Client: The target is PepSY domain-containing protein, from Chloroflexota.
Target sequence: MSPSETASQAAQAELARRLNVSAEQIQVVSIESVEWPDASLGCPQPGQMYIQVITPGYKVTLSAAGQRYEVHTDLKGRAVMCR
Starting antibody, heavy-chain then light-chain: VH: QVQLQESGPGLVKPSETLSLTCTVSGGSITSDYVFWGWIRQPPGKGLEWIGSIYQEDWIKYNPSLKSRVTISVDTSKNQFSLKMNSMTAADTAVYYCARQNYLELPGGPGVIDAGFDYWGQGTLVTVSS VL: QSALTQPPSVSGAPGQRVAISCTGSSANIGAGGYVHWYQQLPRTAPKLLIYGNSNRASGVPDRFSGSQSGTSASLVITGLQPEDEADYFCQSFENVKRPYVFGTGTKVTVL

Predicted complex (target, then binder):
Amino acid sequence: MSPSETASQAAQAELARRLNVSAEQIQVVSIESVEWPDASLGCPQPGQMYIQVITPGYKVTLSAAGQRYEVHTDLKGRAVMCR
Amino acid sequence: QVQLQESGPGLVKPSETLSLTCTVSGGSITSDYVFWGWIRQPPGKGLEWIGSIYQEDWIKYNPSLKSRVTISVDTSKNQFSLKMNSMTAADTAVYYCARQNYLELPGGPGVIDAGFDYWGQGTLVTVSS
Amino acid sequence: QSALTQPPSVSGAPGQRVAISCTGSSANIGAGGYVHWYQQLPRTAPKLLIYGNSNRASGVPDRFSGSQSGTSASLVITGLQPEDEADYFCQSFENVKRPYVFGTGTKVTVL
């Protein structure tokens, strides 16, 4: 499976969990290769400290029920949403 | 041991497209957390990163070159390639392919950039009419 | 244009100590970008010397050492040898838009 397919599946799974829907109800709108500046994958939590390590990954834009969502990933299938 | 070998023409006419290939031996180009890059060096000058590719479709380009650069892989041949459109005399340089190494942090959420640890010998590309 | 500045040249006699600075900014070295160092002998490809600020690559003598402080890094060569005459480049993360930058390069001359 290609890196972008792995990332899109991880992003769809994370959004599906957040929305309590099946991943098949989520469409991938776009995928962008990024280098995140630290281990938060661009989603720092208040009061948390992160090692300043360049982390390659993706910014994945998804659509579910006409709404757009952004999920951030690394290359290992970690997926986070800032909100 | 991993070895990299650039191949392609050494002379390119202005406005034409450069096409270079890097053949990797002694390791797979689809290895986890192993990135493959193109770097160039104009004669007597410093090094400029052109772009990098991970496996087949994680690709990042230097923003100053992005509009005219394409990097791709051919996994069946264990090769990755560079195309650069609209060549000018300013693009005369030695072109290197190189392996980028990343190390996983123990128990951590990311990886560490460990530099370009293997390089091809480089190929001089001259842009001349 | 490089975000990492090095002196154009340094020199020393055999056996002496030389140091090469790599001056960055809060956007790269100061943001935690790791610094790598490369040695380039005349008419050859660069060779990785130091990675992750201070780790020697395989086969590199312990007279080469690297360090990082604040927004700068340094490569130190002790016991300078004639074969150390080369160009030296630092490299780090710039920022999210230009992730890999090389320093301006330093020629080491052995007198």
Every structure and every binding effect discussed here is computed; none is measured.

Client: Counting residues straight along each chain, the first trial pairs two mutations in the second heavy-chain CDR, D57Y/W58V. Tell me what D57Y/W58V does to affinity for the target.

Consultant: Lowers it, by a large predicted margin, so the starting design stays the incumbent. In that design, heavy-chain Asp57 hydrogen-bonds to target Ser2 and Ser4, including Ser4's backbone. Heavy-chain Trp58 lies across target Ser33, Glu35, Pro56, Tyr58 and Leu75 and hydrogen-bonds to Gly57's backbone. The variant has no reliable modelled pose, so its new contacts can't be read. A likely reason is that tyrosine lacks aspartate's charge and valine lacks tryptophan's broad surface, but the pair can't be separated.

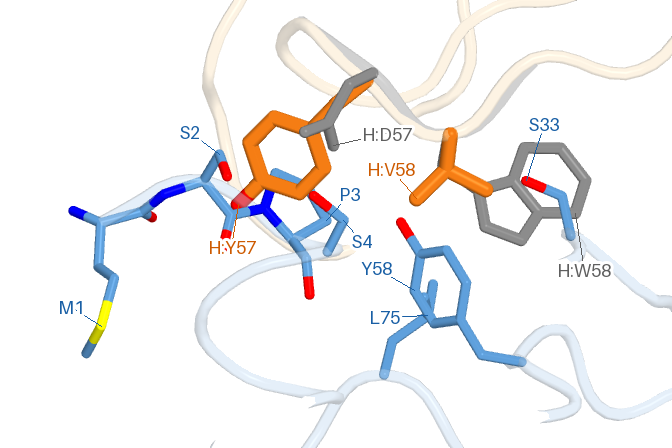
Heavy-chain D57Y/W58V laid onto the earlier design's pose, with old side chains gray, new ones orange and target residues such as Ser2, Ser4, Tyr58 and Leu75 blue. Here and below, any dashes link polar atoms that lie close in one sampled model; the text follows the consensus of the predictions, so the two can differ.

Client: Next is heavy-chain Y33R/Y102A, one mutation in the first CDR and one in the third. Does Y33R/Y102A disrupt the binder's association with the target?

Consultant: Yes, association is predicted to be disrupted, and the incumbent stands. Heavy-chain Tyr33 rests on target Leu75 and Lys76, and heavy-chain Tyr102 on target Pro56. Neither Arg33 nor Ala102 holds a lasting contact in the model. Arginine probably suits a spot beside a lysine poorly, since both are positive, while alanine offers little surface. The trial doesn't say which change costs more.

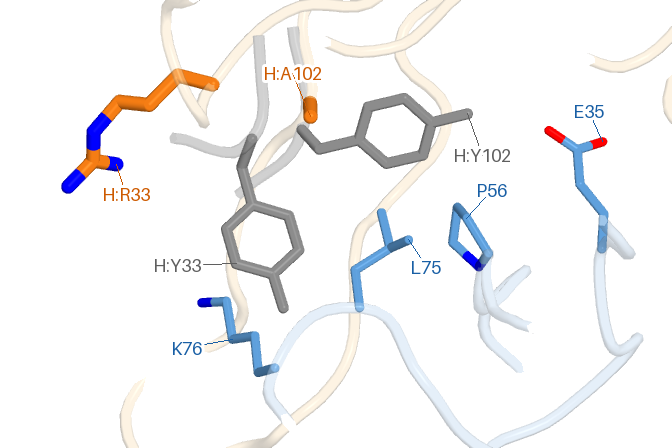
Heavy-chain Y33R/Y102A beside target Pro56, Leu75 and Lys76.

Client: Then F35Y in the first heavy-chain CDR, together with G32A in the first light-chain CDR. Is the F35Y/G32A variant better, worse, or the same as the incumbent for binding the target?

Consultant: Worse, and by a lot, according to the predictions; the incumbent is unchanged. Heavy-chain Phe35 sits against target Pro56 and Leu75, whereas light-chain Gly32 only grazes target Gln52. No trustworthy pose emerges for the variant. Tyrosine's added hydroxyl may be unwelcome on that greasy surface, though the light-chain mutation could share the blame.

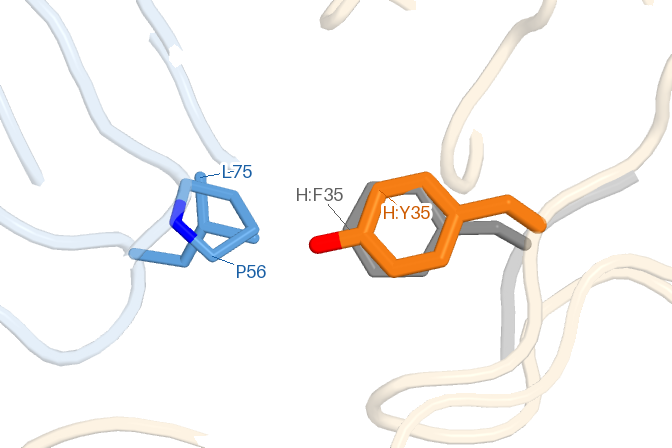
Heavy-chain F35Y near target Pro56 and Leu75.

Client: Now a single mutation in the second heavy-chain CDR, Y54W. How is the thermodynamic favourability of binding affected by Y54W?

Consultant: It is predicted to go down, so the incumbent holds. Heavy-chain Tyr54 touches target Pro3 and Leu75. The model can't place Trp54 with confidence, so its contacts don't explain the loss. Tryptophan is also aromatic but larger, so one inference is that the site has little room to spare.

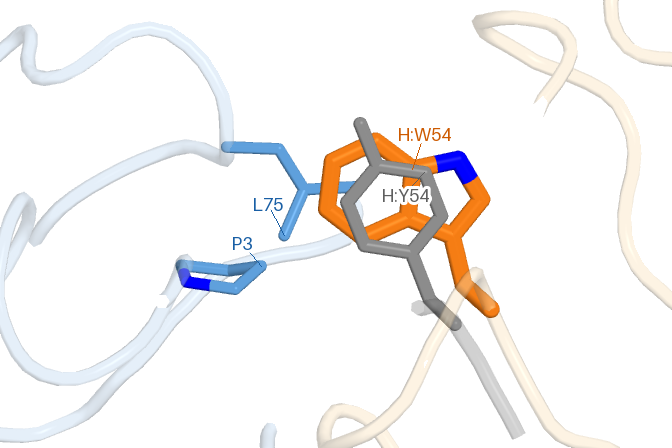
Heavy-chain Y54W near target Pro3 and Leu75.

Client: Two mutations in the third heavy-chain CDR follow, Y102E/G110P. Any binding penalty from Y102E/G110P?

Consultant: Yes, a predicted penalty, and the incumbent remains. Heavy-chain Tyr102 lies on target Pro56; heavy-chain Gly110 has no lasting target contact. The variant's pose is too uncertain to interpret. Glutamate would swap an aromatic face for a charge beside a proline, which plausibly hurts, but proline at 110 may contribute by stiffening the loop.

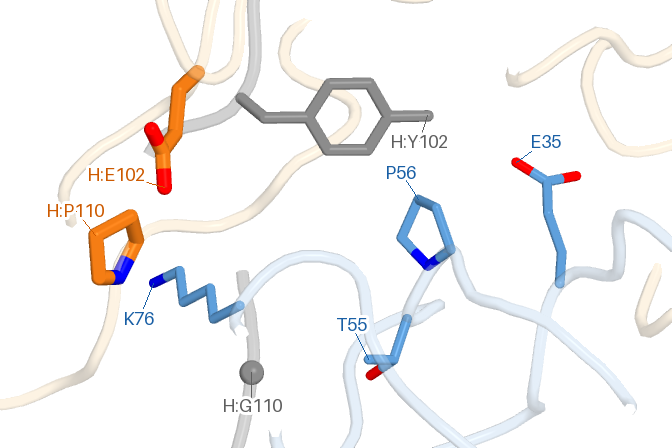
Heavy-chain Y102E/G110P, with target Glu35, Thr55, Pro56 and Lys76 drawn.

Client: Heavy-chain Y33W/K60R joins a mutation in the first CDR to one in the second. Tell me what Y33W/K60R does to affinity for the target.

Consultant: Raises it, the predictions say, and both mutations carry forward into a new incumbent. Trp33 keeps Tyr33's contacts with target Leu75 and Lys76 and adds Pro56. Lys60 merely brushes target Ser33 and Val34; Arg60 rests on both, hydrogen-bonds to Ser33's backbone and forms a salt bridge with target Glu35. A larger aromatic and a better-engaged positive charge both look helpful, but they arrive together, so neither earns the credit alone.

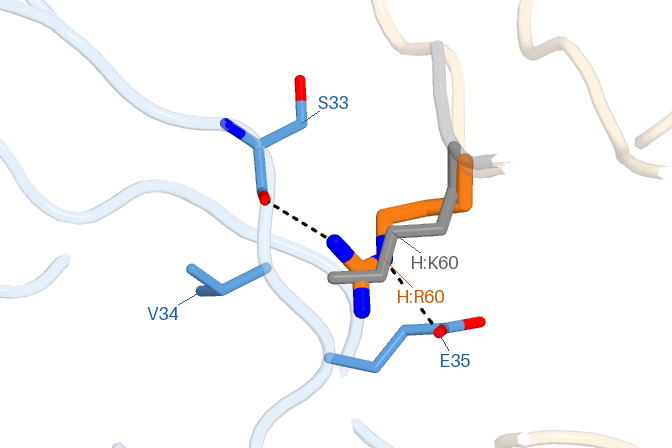
Heavy-chain K60R beside target Ser33, Val34 and Glu35.

Client: On that incumbent, D57E lengthens the acid in the second heavy-chain CDR. Does D57E disrupt the binder's association with the target?

Consultant: Yes, association is predicted to be strongly disrupted, and the incumbent stays. Asp57 hydrogen-bonds to target Ser2 and Ser4, including Ser4's backbone, and also rests on Ser4. Glu57 gets no dependable modelled pose. The charge is the same, so the extra length is the likely problem.

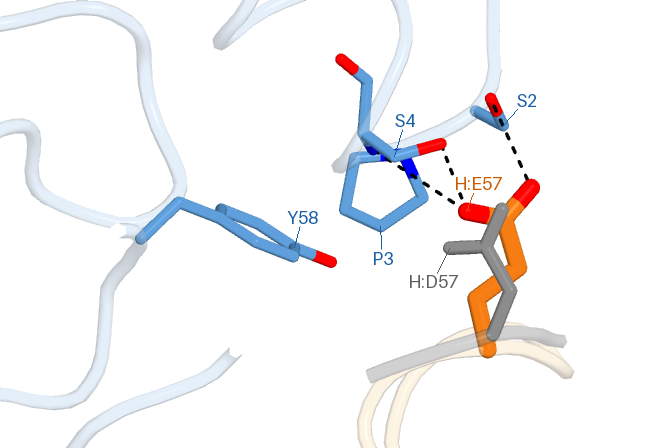
Heavy-chain D57E near target Ser2, Pro3, Ser4 and Tyr58.

Client: Moving to the third light-chain CDR, the mutation is F93R. Is the F93R variant better, worse, or the same as the incumbent for binding the target?

Consultant: Better, by prediction, and light-chain Arg93 joins the new incumbent. Phe93 rests on target Ile54. Arg93 keeps that contact and adds a salt bridge with target Glu35. Light-chain Tyr100 loses its own hydrogen bond to Glu35, yet the opposite charges appear to more than compensate. As the only mutation here, F93R accounts for the gain.

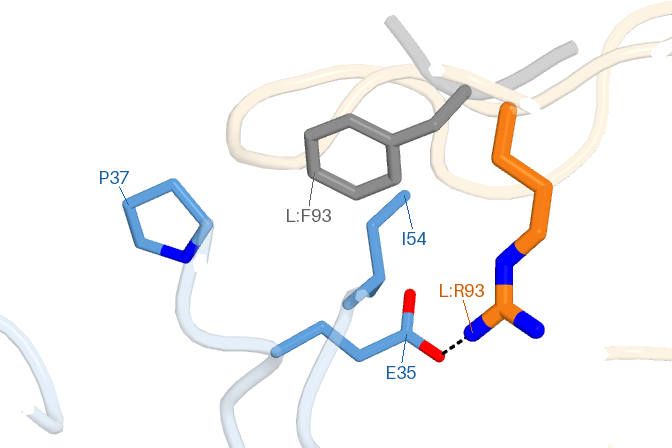
Light-chain F93R near target Glu35, Pro37 and Ile54.

Client: The same light-chain position is then tried with serine, R93S. How is the thermodynamic favourability of binding affected by R93S?

Consultant: It goes down in the predictions, so Arg93 stays. Ser93 has no salt bridge with target Glu35 and only skims Ile54. Tyr100 regains its hydrogen bond to Glu35, but that doesn't make up the difference. Serine is short and uncharged, which fits the loss.

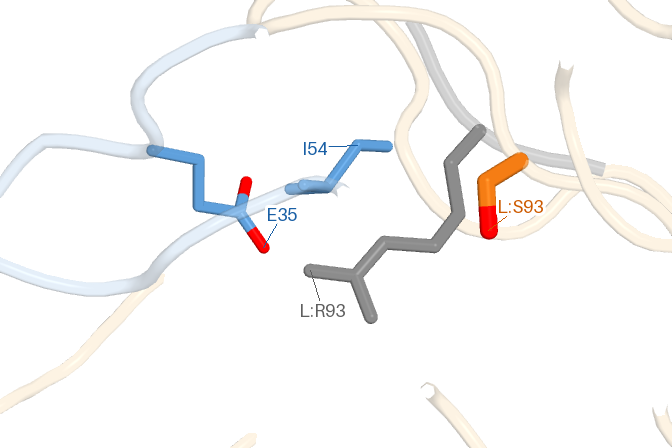
Light-chain R93S near target Glu35 and Ile54.

Client: Heavy-chain D57A comes with light-chain Y100I, in the third light-chain CDR. Any binding penalty from D57A/Y100I?

Consultant: Yes, a large predicted penalty; the incumbent is kept. In it, heavy-chain Asp57 hydrogen-bonds to target Ser2, Ser4 and Tyr58, while light-chain Tyr100 now has only a marginal contact with Glu35. The variant lacks a pose worth reading. Alanine's side chain can't hydrogen-bond, a probable cause, though the trial doesn't isolate it from Y100I.

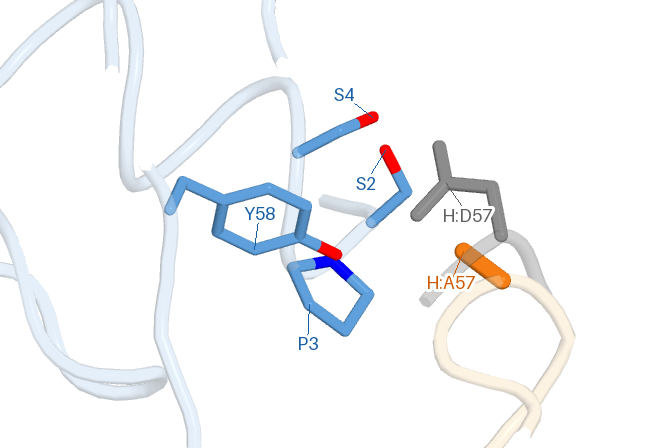
Heavy-chain D57A near target Ser2, Pro3, Ser4 and Tyr58.

Client: In the first heavy-chain CDR, Asp32 becomes serine. Tell me what D32S does to affinity for the target.

Consultant: Leaves it about unchanged, as predicted, so the incumbent isn't replaced. Asp32 forms a salt bridge with target Lys76, and Ser32 has no lasting contact. However, heavy-chain Glu104 picks up a salt bridge with Lys76, which may cover the loss.

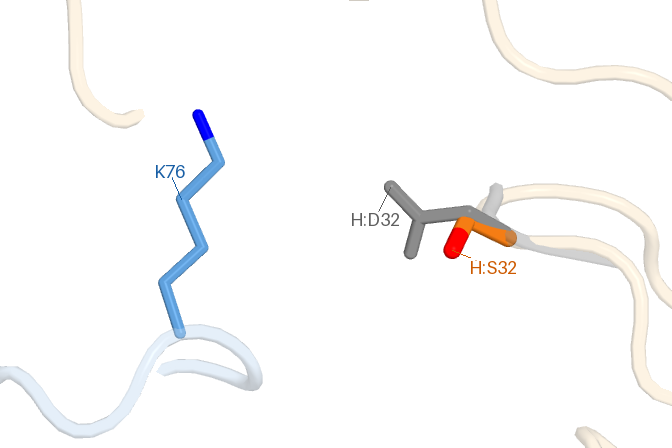
Heavy-chain D32S near target Lys76.

Client: The same position is tried with a large aromatic, D32W. Does D32W disrupt the binder's association with the target?

Consultant: Yes, association is predicted to be disrupted, and Asp32 stays. Trp32 finds no steady contact either, and Glu104 again bridges to target Lys76. Since serine is tolerated under the same exchange, losing the acid doesn't explain this result; tryptophan's bulk is the likelier cause. Asp57 also loses its hydrogen bond to target Tyr58.

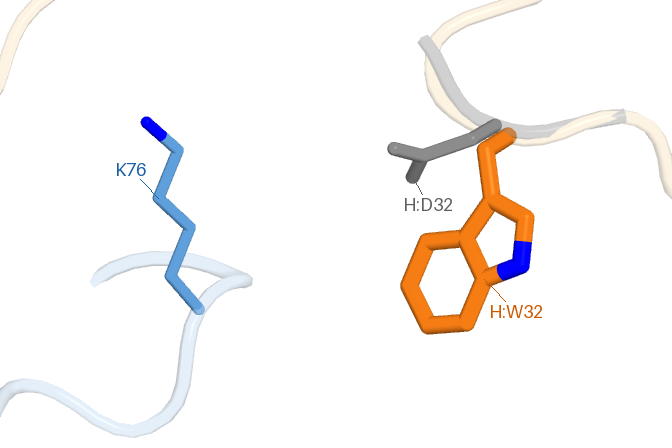
Heavy-chain D32W near target Lys76.

Client: Q55E puts an acid in the second heavy-chain CDR. Is the Q55E variant better, worse, or the same as the incumbent for binding the target?

Consultant: Worse, on the predictions, and Gln55 is retained. Both Gln55 and Glu55 rest on target Pro3, so the contacts don't explain the drop. The added negative charge is the obvious difference, but its role is unclear.

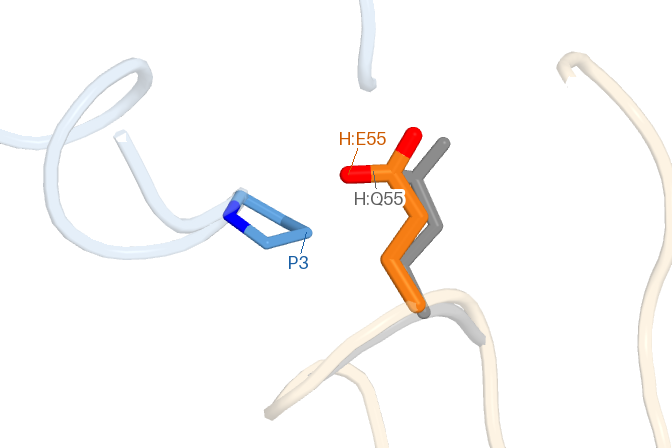
Heavy-chain Q55E near target Pro3.

Client: Its neighbour is next, E56T. How is the thermodynamic favourability of binding affected by E56T?

Consultant: It is essentially unaffected in the predictions, and the incumbent keeps Glu56. Glu56 rests on target Ser2, while Thr56 only grazes Ser2 and Pro3. That contact seems to contribute little.

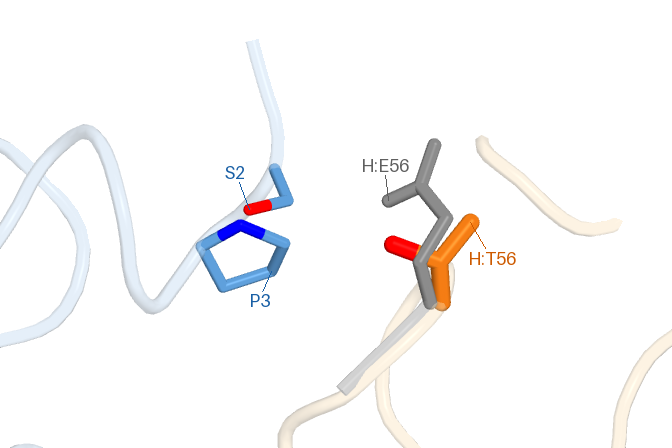
Heavy-chain E56T near target Ser2 and Pro3.

Client: Heavy-chain D32E/Y102G combines the first and third CDRs. Any binding penalty from D32E/Y102G?

Consultant: Yes, a predicted penalty, and the incumbent stands. Glu32 preserves the salt bridge with target Lys76. Tyr102, which rests on target Pro56 and hydrogen-bonds to Ile54's backbone, gives way to a glycine with no lasting contact. The missing aromatic side chain is the likelier cause, although the mutations aren't tested apart.

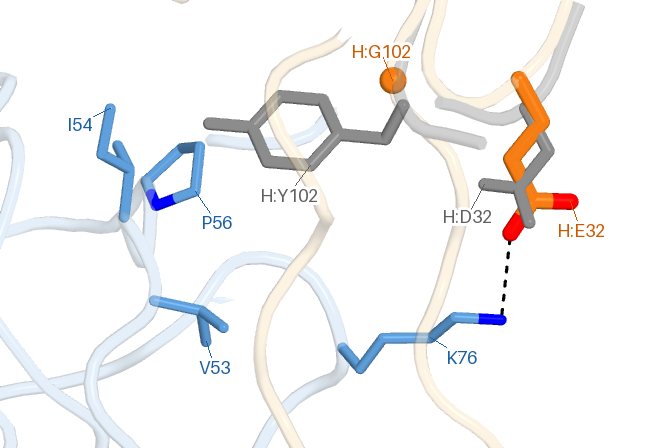
Heavy-chain D32E/Y102G, with target Val53, Ile54, Pro56 and Lys76 drawn.

Client: Asp57 is revisited with its uncharged, similarly sized relative, D57N. Tell me what D57N does to affinity for the target.

Consultant: Lowers it, by prediction, so Asp57 stays. Asn57 retains the hydrogen bonds to target Ser2 and Ser4 but loses the one to Tyr58 and its contact against Ser4. Because size barely changes, the negative charge itself probably matters.

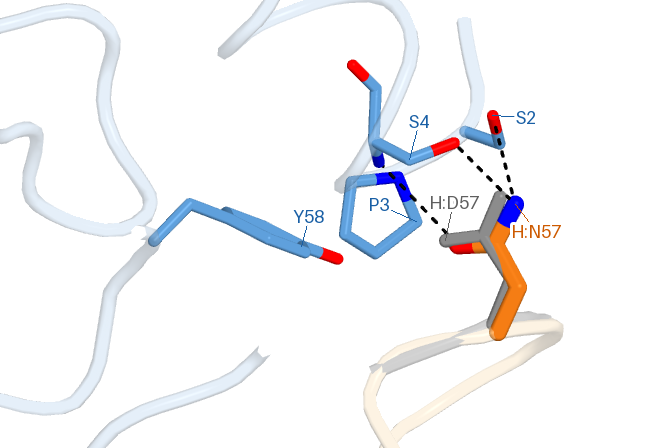
Heavy-chain D57N near target Ser2, Pro3, Ser4 and Tyr58.

Client: Heavy-chain Y54M is paired with light-chain Y100D. Does Y54M/Y100D disrupt the binder's association with the target?

Consultant: Yes, association is predicted to be severely disrupted, and the incumbent remains. Met54 still touches target Leu75 but loses Pro3, and light-chain Asp100 has no steady contact. The salt bridge between heavy-chain Asp32 and target Lys76 also disappears. Losing an aromatic at 54 and placing an acid near target Glu35 could each hurt; the trial can't divide the blame.

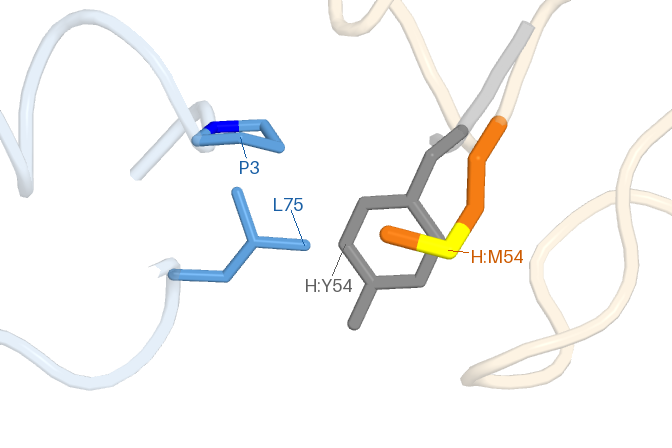
Heavy-chain Y54M near target Pro3 and Leu75.

Client: Finally, heavy-chain W58F/V111Y changes the second and third CDRs. Is the W58F/V111Y variant better, worse, or the same as the incumbent for binding the target?

Consultant: Worse, the predictions indicate, so the incumbent survives. Phe58 still covers much of the same surface, including target Pro56, Tyr58 and Leu75, but loses contact with Glu35 and the hydrogen bond to Gly57's backbone. Position 111 barely meets target Val53 either way. Phenylalanine's smaller, nonpolar side chain is a plausible reason, with V111Y not ruled out.

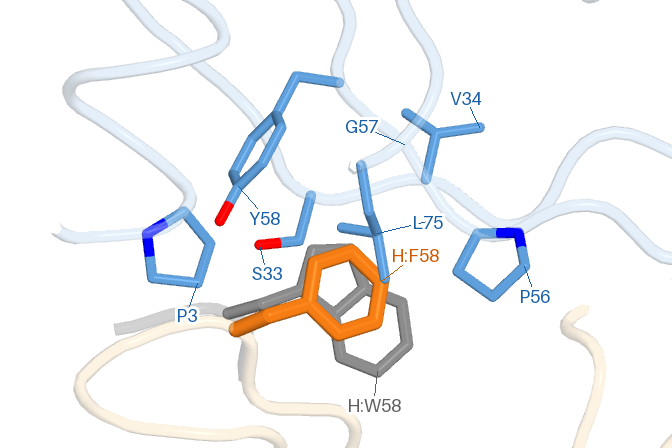
Heavy-chain W58F near target Ser33, Pro56, Gly57, Tyr58 and Leu75.

Client: Which design finishes as the overall best?

Consultant: The one carrying heavy-chain Y33W/K60R and light-chain F93R, predicted to bind far better than the starting antibody, with moderate confidence in its modelled interface.
Final antibody, heavy-chain then light-chain: VH: QVQLQESGPGLVKPSETLSLTCTVSGGSITSDWVFWGWIRQPPGKGLEWIGSIYQEDWIRYNPSLKSRVTISVDTSKNQFSLKMNSMTAADTAVYYCARQNYLELPGGPGVIDAGFDYWGQGTLVTVSS VL: QSALTQPPSVSGAPGQRVAISCTGSSANIGAGGYVHWYQQLPRTAPKLLIYGNSNRASGVPDRFSGSQSGTSASLVITGLQPEDEADYFCQSRENVKRPYVFGTGTKVTVL

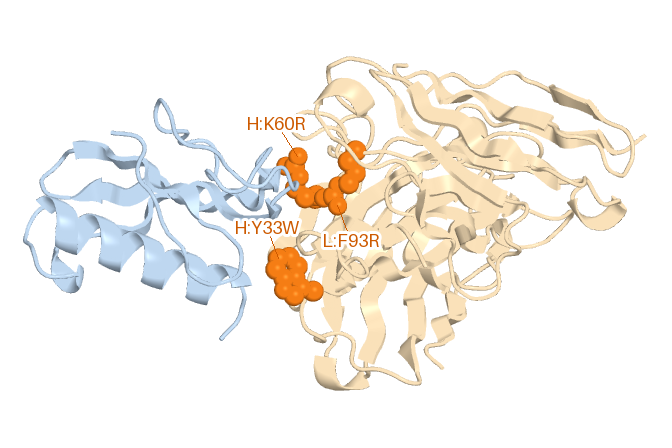
The whole final complex, with the target pale blue, the binder pale orange and the side chains that differ from the start shown as orange spheres.

Client: So what does this target want from a binder?

Consultant: The predictions favor a compact acid at heavy-chain 57, facing target Ser2, Ser4 and Tyr58: lengthening it or removing only its charge each costs binding. They favor arginine at light-chain 93, close to target Glu35 and Ile54, over phenylalanine or serine. Around target Pro56 and Leu75 they favor aromatics: tryptophan at heavy-chain 58, phenylalanine at 35, and tyrosine at 54 and 102. The evidence at 58, 35 and 102 comes only from paired mutations, so it is less certain. Tryptophan at 33 and arginine at 60 help as a pair, with their shares unknown.

Some positions are forgiving. Heavy-chain 32 accepts serine, apparently because Glu104 can reach target Lys76 instead, and 56 accepts threonine. What to avoid is tryptophan at 32 or 54, glutamate at 55, and small or acidic replacements for Tyr102, again with the doubt that paired mutations leave.